# Tuning a minibinder against a bacterial ferredoxin

The target is a bacterial 2Fe-2S ferredoxin: MPKITFTDRNNGDLIVDAVSGESVMQAAMLGGVSGIVAECGGSMMCATCHVYVHDDWIGRTGERNEIEEEMLESTAEPAQPNSRLSCQITMSDELDGLIVETPRSQL

The starting design is an 88-residue minibinder: DDLAVLRRHLHVQRKMVKRMLRRGRISRRMARELLRAFDRIRTVEEFVEFLMRNRDRLMRGMSDLERDYFVNMLRYMRGRRDRILRNQ

Predicted complex (target, then binder):
């Protein structure tokens, strides 16, 4: 079962179990990660699943598509080069140990 | 916040219209008409009504990625509209 570390600047790390084929956002919701709101249930409609992907992992999580890029322009905390919408990252055994940081605010 | 969600998707819609124009998928006249209409939209209900009325025109100019986004976004915004109407 692949694992994800969610880091939070103020609250320390939370490690959750994921299911291959599910999104990082889904794992966060099931694991009780407080920094992910996911208002739209993972359909990329609300931009409240914003995360910063650790530099060691960014090249392995796939590329933003143009819609994700545009949605990231409206996140509460400004997007950075390592920003993704966590609903768009699909977990796999190859992403076991993935590290992402939650922003201070999603709203 | 329904207004924040509305503004976000209006932003994406404007970007999509501009991209379709740049790629020659809609005329300059059509792009101007759509952008002006988006500028007048103030509520989720107005947005849903406009998108439903113009769905075929909009989707005809969209890529597969854009169509997938549009269908999911419209479903999401219809759900928000229905929730708003129930709470009146």
């Amino acid at each position: 079962m692949p694992k994800i570390t969610f880091t939070d600047r103020n609250n320390g790390d939370l490690i959750v179990d994921a299911v291959s084929g599910e999104s990082v956002m889904q794992a966060a919701m099931l694991g009780g990660v407080s920094g992910i709101v996911a208002e739209c249930g993972g359909s990329m409609m609300c931009a409240t699943c914003h995360v910063y992907v650790h530099d060691d992992w960014i090249g392995r999580t796939g590329e933003r598509n143009e819609i994700e890029e545009e949605m990231l322009e409206s996140t509460a905390e400004p997007a950075q080069p390592n920003s993704r919408l966590s609903c768009q990252i699909t977990m796999s055994d190859e992403l076991d140990g993935l590290i992402v940081e939650t922003p201070r605010s999603q709203l | 916040d329904d207004l924040a969600v509305l503004r976000r998707h209006l932003h994406v819609q404007r970007k999509m219209v501009k991209r379709m124009l740049r790629r020659g998928r809609i005329s300059r006249r059509m792009a101007r008409e759509l952008l002006r209409a988006f500028d007048r939209i103030r509520t989720v209900e107005e947005f849903v009504e406009f998108l439903m009325r113009n769905r075929d025109r909009l989707m005809r100019g969209m890529s597969d990625l854009e169509r997938d986004y549009f269908v999911n976004m419209l479903r999401y915004m219809r759900g928000r509209r229905d929730r708003i109407l129930r709470n009146q």

The site has two parts. A target helix presents acidic Glu66, Glu70 and Glu73 alongside nonpolar Ile67 and Met71, while nearby loops contribute Glu39, Met45 and Cys46. The binder meets this surface with its helices 1 and 4.

All structures and outcomes here come from computation, and none has been measured. Each mutant is compared with the parent, the best design up to that point, and every mutation is in the binder.

## Lys15 to Ile

Problem: What does changing lysine 15 to isoleucine do in helix 1?

Solution: Predicted binding is sharply reduced. The parent's Lys15 rests against target Glu70, and the mutant has no reliable placement on the target. A short, branched hydrocarbon probably suits this acidic patch less well than a flexible, positive side chain.

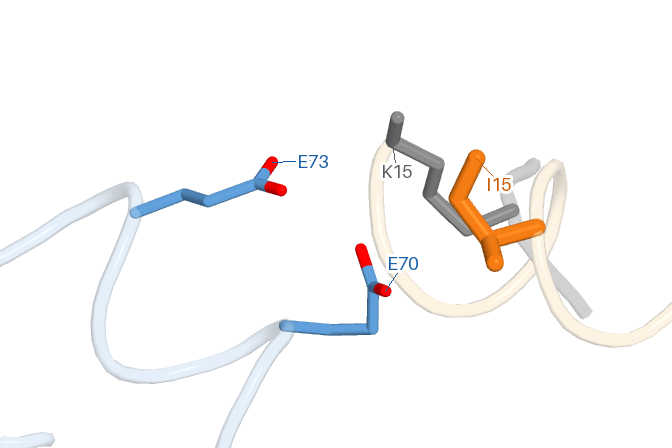
Lys15 to Ile beside target Glu70 and Glu73, with the old side chain gray, the new one orange and target residues blue. Only one of the repeated predictions is pictured each time, with dashes for its possible hydrogen bonds; the discussion ignores those that don't recur across predictions.

## Val12 to Tyr, Arg23 to His, Met73 to Leu, Tyr76 to Arg

Problem: How does a mutant fare with valine 12 to tyrosine, arginine 23 to histidine, methionine 73 to leucine and tyrosine 76 to arginine?

Solution: It underperforms badly in silico. In the parent, Val12 touches target Met71, Arg23 pairs with target Glu66, and Met73 and Tyr76 cover target Met45. The mutant's position is uncertain, and no single mutation can be blamed.

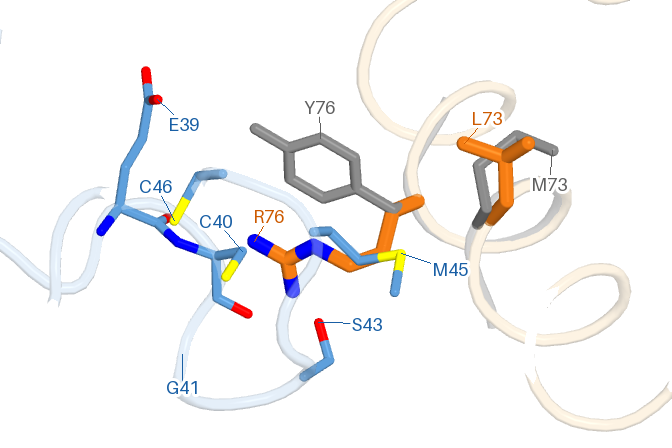
Tyr76 to Arg and Met73 to Leu, overlaid on the parent's pose near target Glu39, Cys40 and Met45.

## Val5 to Ile

Problem: Does valine 5 to isoleucine matter, early in helix 1?

Solution: Predicted binding is essentially unchanged, so the parent stays. Val5 only grazes target Glu39, whereas the larger Ile5 reaches target Cys46. Meanwhile binder Arg8 gains a hydrogen bond to the target's Gln106 backbone but loses one to Ser74, along with some packing. Gains and losses may cancel.

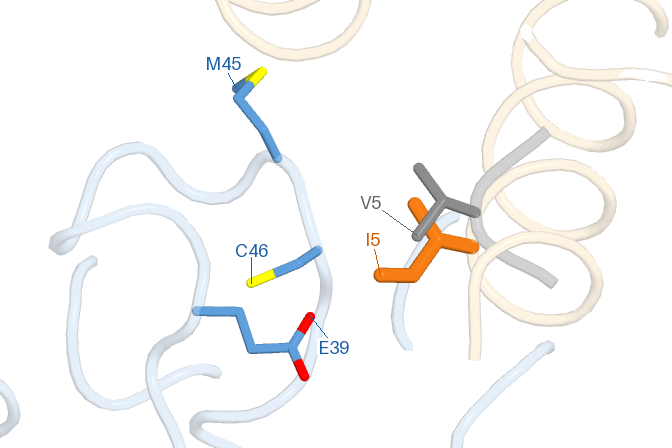
Val5 to Ile near target Glu39, Met45 and Cys46.

## Asp1 to Ser, Met73 to Leu

Problem: What follows from aspartate 1 to serine together with methionine 73 to leucine?

Solution: The modelled interaction gets stronger, and this mutant becomes the parent. Ser1 makes no lasting contact, but it removes a negative charge near target Glu39. Leu73 sits against target Met45 as methionine did, and binder Tyr76 gains a hydrogen bond to target Glu39. Either mutation could be responsible.

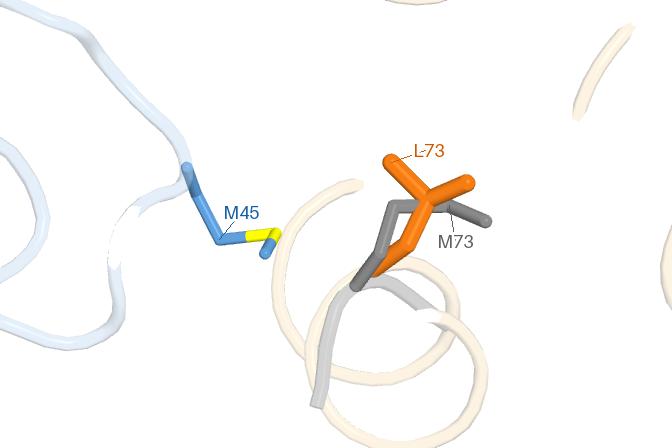
Met73 to Leu beside target Met45.

## Arg80 to Lys

Problem: What is the effect of arginine 80 to lysine in helix 4?

Solution: The calculation has no real preference, and the parent is retained. Both side chains form a salt bridge with target Glu39, suggesting that either positive group will serve.

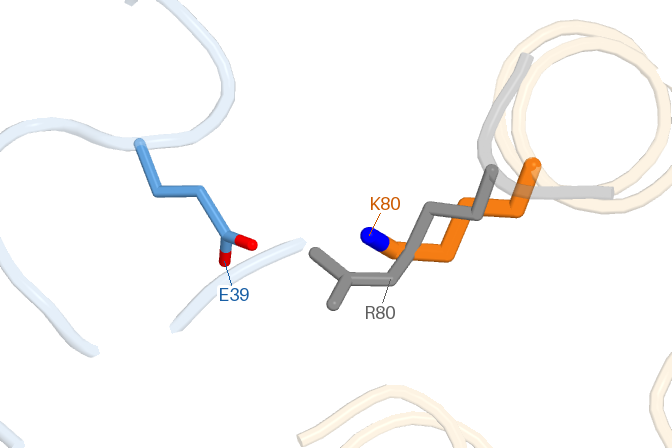
Arg80 to Lys beside target Glu39.

## Tyr69 to Ala

Problem: How does the design respond to tyrosine 69 to alanine?

Solution: The modelled interaction gets much weaker. Tyr69 lies across target Met45 and Ile67, linking the loop and helix parts of the site. Alanine's methyl group presumably cannot span that nonpolar surface, and no dependable binding arrangement emerges.

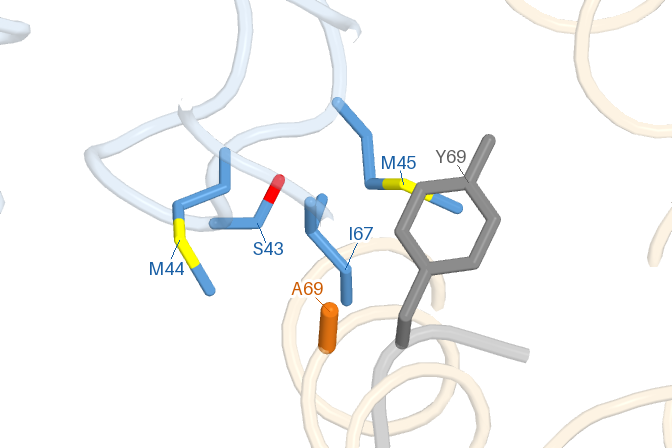
Tyr69 to Ala near target Met44, Met45 and Ile67.

## Arg8 to Tyr, Arg19 to Glu, Glu66 to Ala, Asn72 to Ala

Problem: What comes of combining arginine 8 to tyrosine, arginine 19 to glutamate, glutamate 66 to alanine and asparagine 72 to alanine?

Solution: The calculation strongly disfavors this mutant and cannot place it securely. The parent's Arg8 hydrogen-bonds to target Ser74, Arg19 pairs with target Glu66 and Glu70, and Asn72 touches target Met45. Reversing the charge at 19 plausibly introduces repulsion. Any benefit from removing the binder's Glu66, close to the target's own Glu66, is hidden.

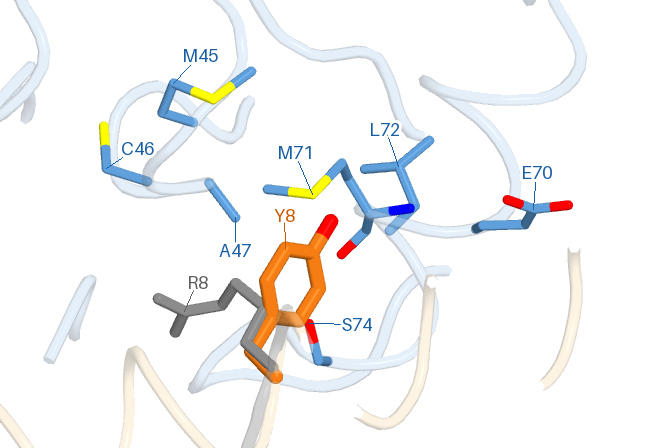
Arg8 to Tyr, overlaid on the parent's pose near target Cys46, Met71 and Ser74.

## Arg8 to His

Problem: What does arginine 8 to histidine do alone?

Solution: Predicted binding falls steeply. Arg8 lies against target Met71 and Ser74 and hydrogen-bonds to the latter, while the mutant finds no convincing fit. Histidine is shorter and mostly neutral, so arginine's reach and hydrogen-bond donors probably matter here.

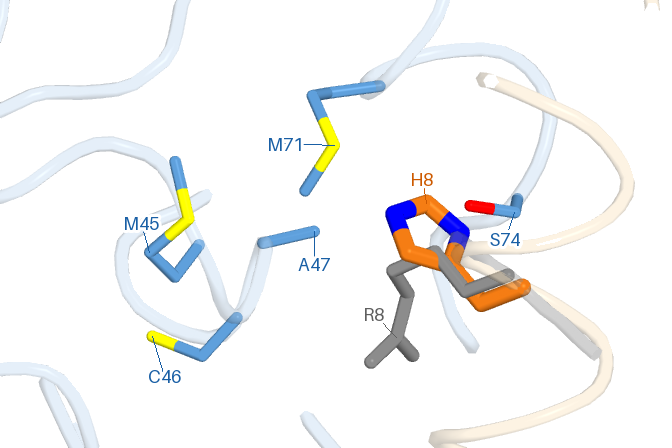
Arg8 to His, overlaid on the parent's pose near target Cys46, Met71 and Ser74.

## His9 to Met, Leu65 to Arg, Tyr69 to Ile, Asn72 to Ile

Problem: Where do histidine 9 to methionine, leucine 65 to arginine, tyrosine 69 to isoleucine and asparagine 72 to isoleucine take the design?

Solution: The mutant underperforms by a wide margin in silico, with no trustworthy pose. In the parent, His9, Tyr69 and Asn72 surround target Met45, and Leu65 touches target Asn65 and Ile67. Losing the Tyr69 ring is one suspect, given the alanine result.

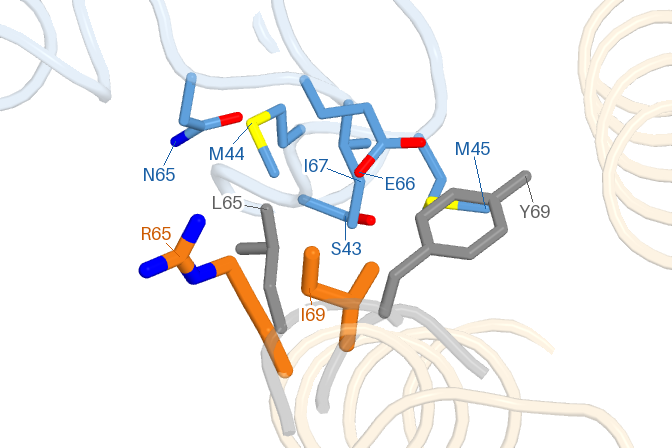
Tyr69 to Ile and Leu65 to Arg near target Met45, Asn65 and Ile67.

## Lys15 to Leu

Problem: How does lysine 15 to leucine compare with the parent?

Solution: Predicted binding is reduced, though less than with isoleucine earlier. Lys15 lies along target Glu70, and without it the docking is again uncertain. The common thread appears to be an uncharged side chain facing an acidic helix.

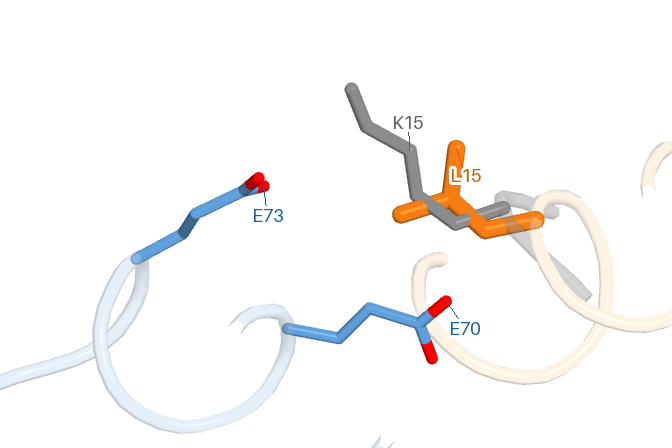
Lys15 to Leu near target Glu70 and Glu73.

## His9 to Lys, Tyr69 to Ile

Problem: What happens with histidine 9 to lysine plus tyrosine 69 to isoleucine?

Solution: The pair is heavily disfavored by the calculation, which yields no reliable complex. His9 hydrogen-bonds to the target's Met45 backbone, and Tyr69 covers target Met45 and Ile67. Hydrophobicity alone may not suffice at 69, although Lys9 could also be responsible.

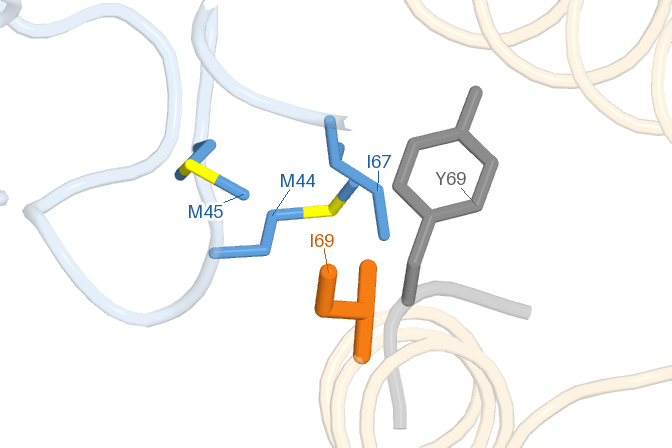
Tyr69 to Ile near target Met44, Met45 and Ile67.

## Ala4 to Ile, His9 to Asn, Leu65 to Phe, Arg80 to Lys

Problem: What is the result of alanine 4 to isoleucine, histidine 9 to asparagine, leucine 65 to phenylalanine and arginine 80 to lysine?

Solution: Predicted binding is greatly improved, and all four mutations enter the parent. Ile4 reaches target Leu107, where alanine had no steady partner. Asn9 keeps the hydrogen bond to the target's Met45 backbone while giving up histidine's packing. Phe65 offers a broader face to target Asn65 and Ile67, and Lys80 still pairs with target Glu39.

Binder Ser1 and Val5 also settle against target Leu107 and Cys46, respectively, though Arg8 loses its bond to target Ser74. Added nonpolar contact is a plausible cause, but credit cannot be assigned to one mutation.

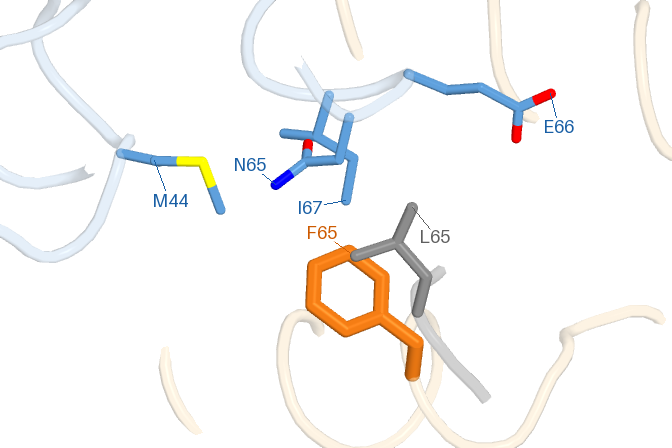
Leu65 to Phe near target Met44, Asn65 and Ile67.

## Asn9 to His, Arg23 to Glu, Phe65 to Leu, Leu73 to Met

Problem: How do asparagine 9 to histidine, arginine 23 to glutamate, phenylalanine 65 to leucine and leucine 73 to methionine act together?

Solution: The modelled interaction weakens. His9 touches target Met45 without the backbone hydrogen bond, and Glu23 loses the salt bridge to target Glu66. Leu65 still meets target Ile67, but Met73 leaves target Met45 and only brushes Met44. Any of these changes could contribute.

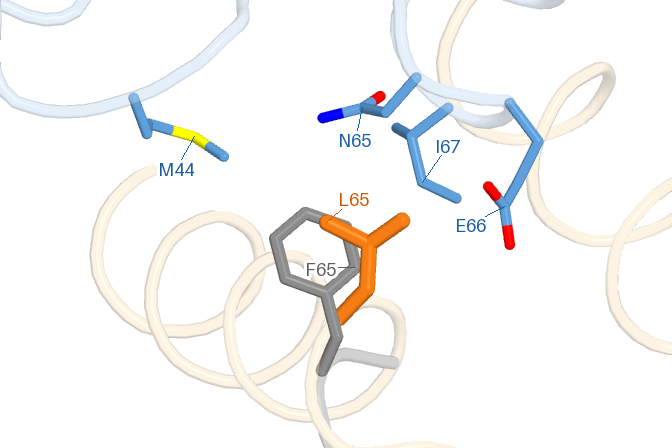
Phe65 to Leu near target Asn65, Glu66 and Ile67.

## Lys80 to Ile

Problem: What does lysine 80 to isoleucine change?

Solution: Predicted binding is greatly reduced. Isoleucine cannot form the salt bridge to target Glu39 and finds no other steady partner. Binder Ser1 and Ile4 also lose target Leu107, so the bridge may help hold this whole end of the interface.

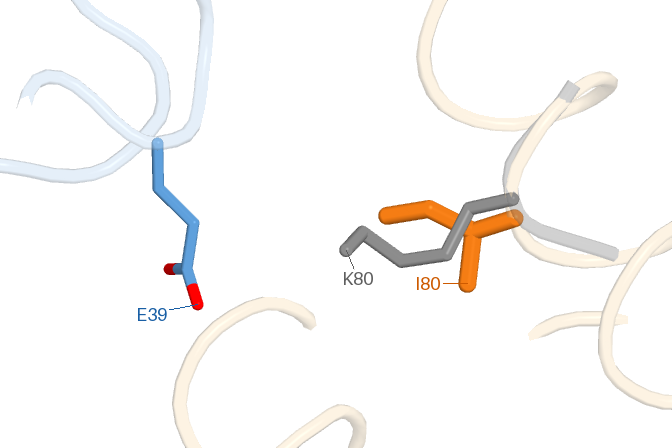
Lys80 to Ile near target Glu39.

## Val5 to Ile in the current parent

Problem: What does valine 5 to isoleucine do in this background?

Solution: It outperforms the parent in silico and is carried forward. Val5 already touches target Cys46, and isoleucine's extra carbon extends the packing to target Glu39. The same mutation was neutral earlier, so its value seems to depend on intervening changes, perhaps the neighboring Ile4.

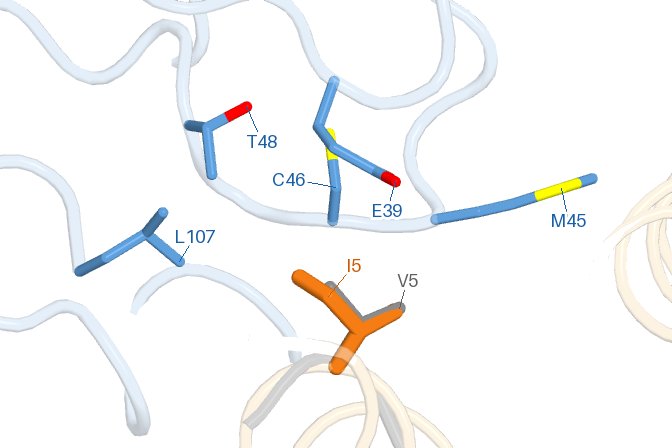
Val5 to Ile near target Glu39, Cys46 and Leu107.

## Ile4 to Trp, His11 to Tyr, Arg23 to Tyr, Leu73 to Phe

Problem: How does the design take isoleucine 4 to tryptophan, histidine 11 to tyrosine, arginine 23 to tyrosine and leucine 73 to phenylalanine?

Solution: The modelled interaction becomes far weaker. Trp4 spreads beyond target Leu107 to Glu39, Cys46 and Thr48, but binder Ile5 loses target Cys46, possibly through crowding. Tyr23 gives up the salt bridge to target Glu66. Tyr11 and Phe73 keep their target partners, Glu73 and Met45. Wider contact does not guarantee a better prediction.

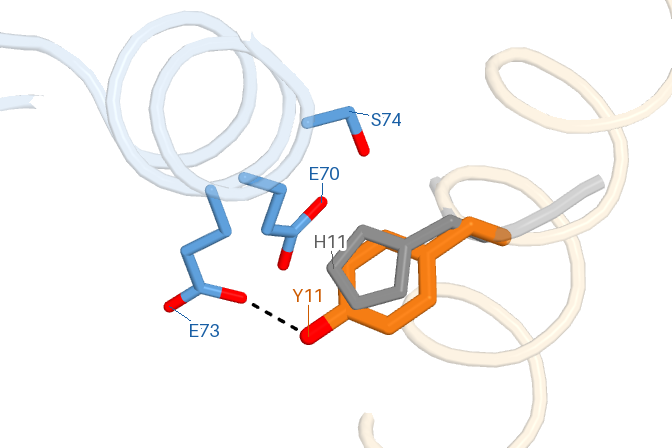
His11 to Tyr near target Glu70, Glu73 and Ser74.

## Lys15 to Arg, Leu73 to Met

Problem: What is the outcome of lysine 15 to arginine with leucine 73 to methionine?

Solution: The calculation disfavors the pair. Like Lys15 in this parent, Arg15 lies on target Glu70 and forms a salt bridge with target Glu73. Met73 meets target Met45 as leucine does. These unchanged contacts do not explain the decline.

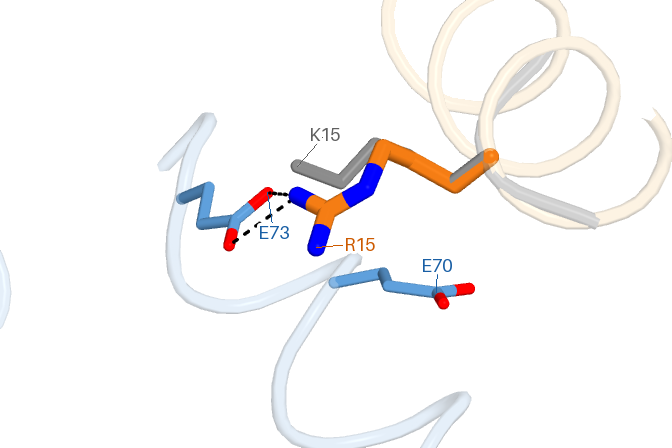
Lys15 to Arg beside target Glu70 and Glu73.

## Arg8 to Val, Lys15 to Ile, Arg23 to Tyr, Asn72 to Val

Problem: What results from arginine 8 to valine, lysine 15 to isoleucine, arginine 23 to tyrosine and asparagine 72 to valine?

Solution: Predicted binding drops sharply, and the pose is unresolved. The parent's Arg8 hydrogen-bonds to the target backbone at Cys46, Ala47, Ser74 and Gln106, which valine's side chain cannot do. Lys15 and Arg23 supply salt bridges to the target's acidic helix, while Asn72 hardly reaches the target. Losing those positive residues is the likely cause.

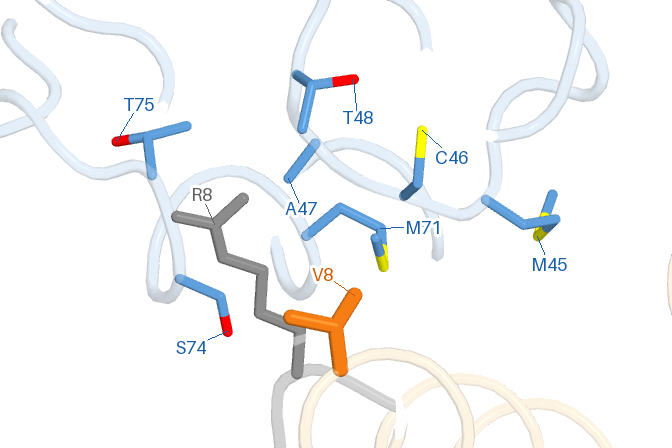
Arg8 to Val near target Cys46, Ala47 and Ser74.

## Lys80 to Gln

Problem: How does lysine 80 to glutamine fare?

Solution: The mutant underperforms in silico, though less severely than the isoleucine version. Glutamine is polar but neutral, and makes no lasting contact in place of the bridge to target Glu39. With arginine and lysine performing alike, charge seems to be what counts.

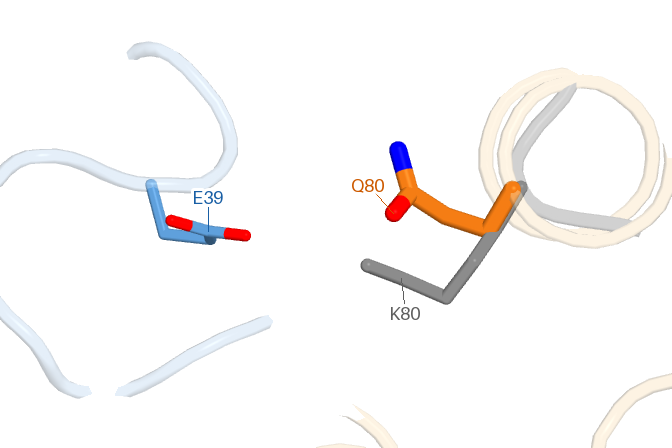
Lys80 to Gln near target Glu39.

## The final design

The best design overall is the one made by the second valine 5 to isoleucine mutation: SDLIILRRNLHVQRKMVKRMLRRGRISRRMARELLRAFDRIRTVEEFVEFLMRNRDRLMRGMSDFERDYFVNLLRYMRGKRDRILRNQ

It carries Ser1, Ile4, Ile5, Asn9, Phe65, Leu73 and Lys80. Its interface is modelled with confidence, and predicted binding is greatly improved over the start.

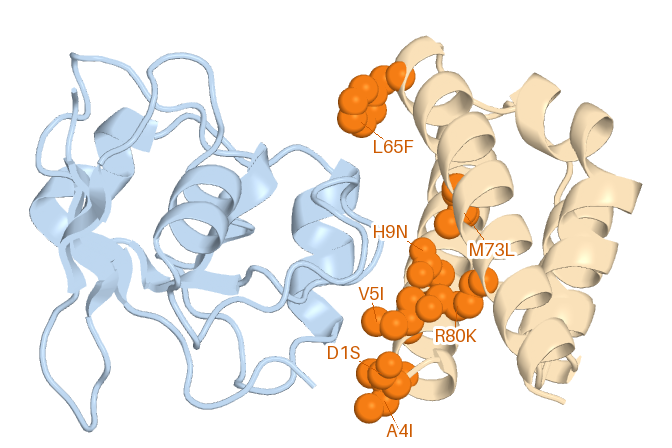
The final complex, with the target pale blue, the binder pale orange and side chains that differ from the start as orange spheres.

## What this target wants

The predictions favor positive side chains facing the target's glutamates: Lys15 at Glu70 and Glu73, and lysine or arginine at binder position 80 for Glu39. Binder Arg19 and Arg23 also pair with the acidic helix, though neither was tested alone. Binder Arg8 appears central, with the length and donors to reach the target backbone, and Asn9 adds a backbone hydrogen bond at target Met45.

On the nonpolar surface, the calculation favors Tyr69 across target Met45 and Ile67, and Ile5 against target Cys46. Binder Ile4, Phe65 and Leu73 extend this packing, although each arrived with other mutations. Tyr76 contributes both packing on target Met45 and a hydrogen bond to target Glu39.

The predictions argue against removing the charge at binder positions 15 or 80, replacing Arg8, or shrinking Tyr69. They also give no support to adding several bulky rings at once.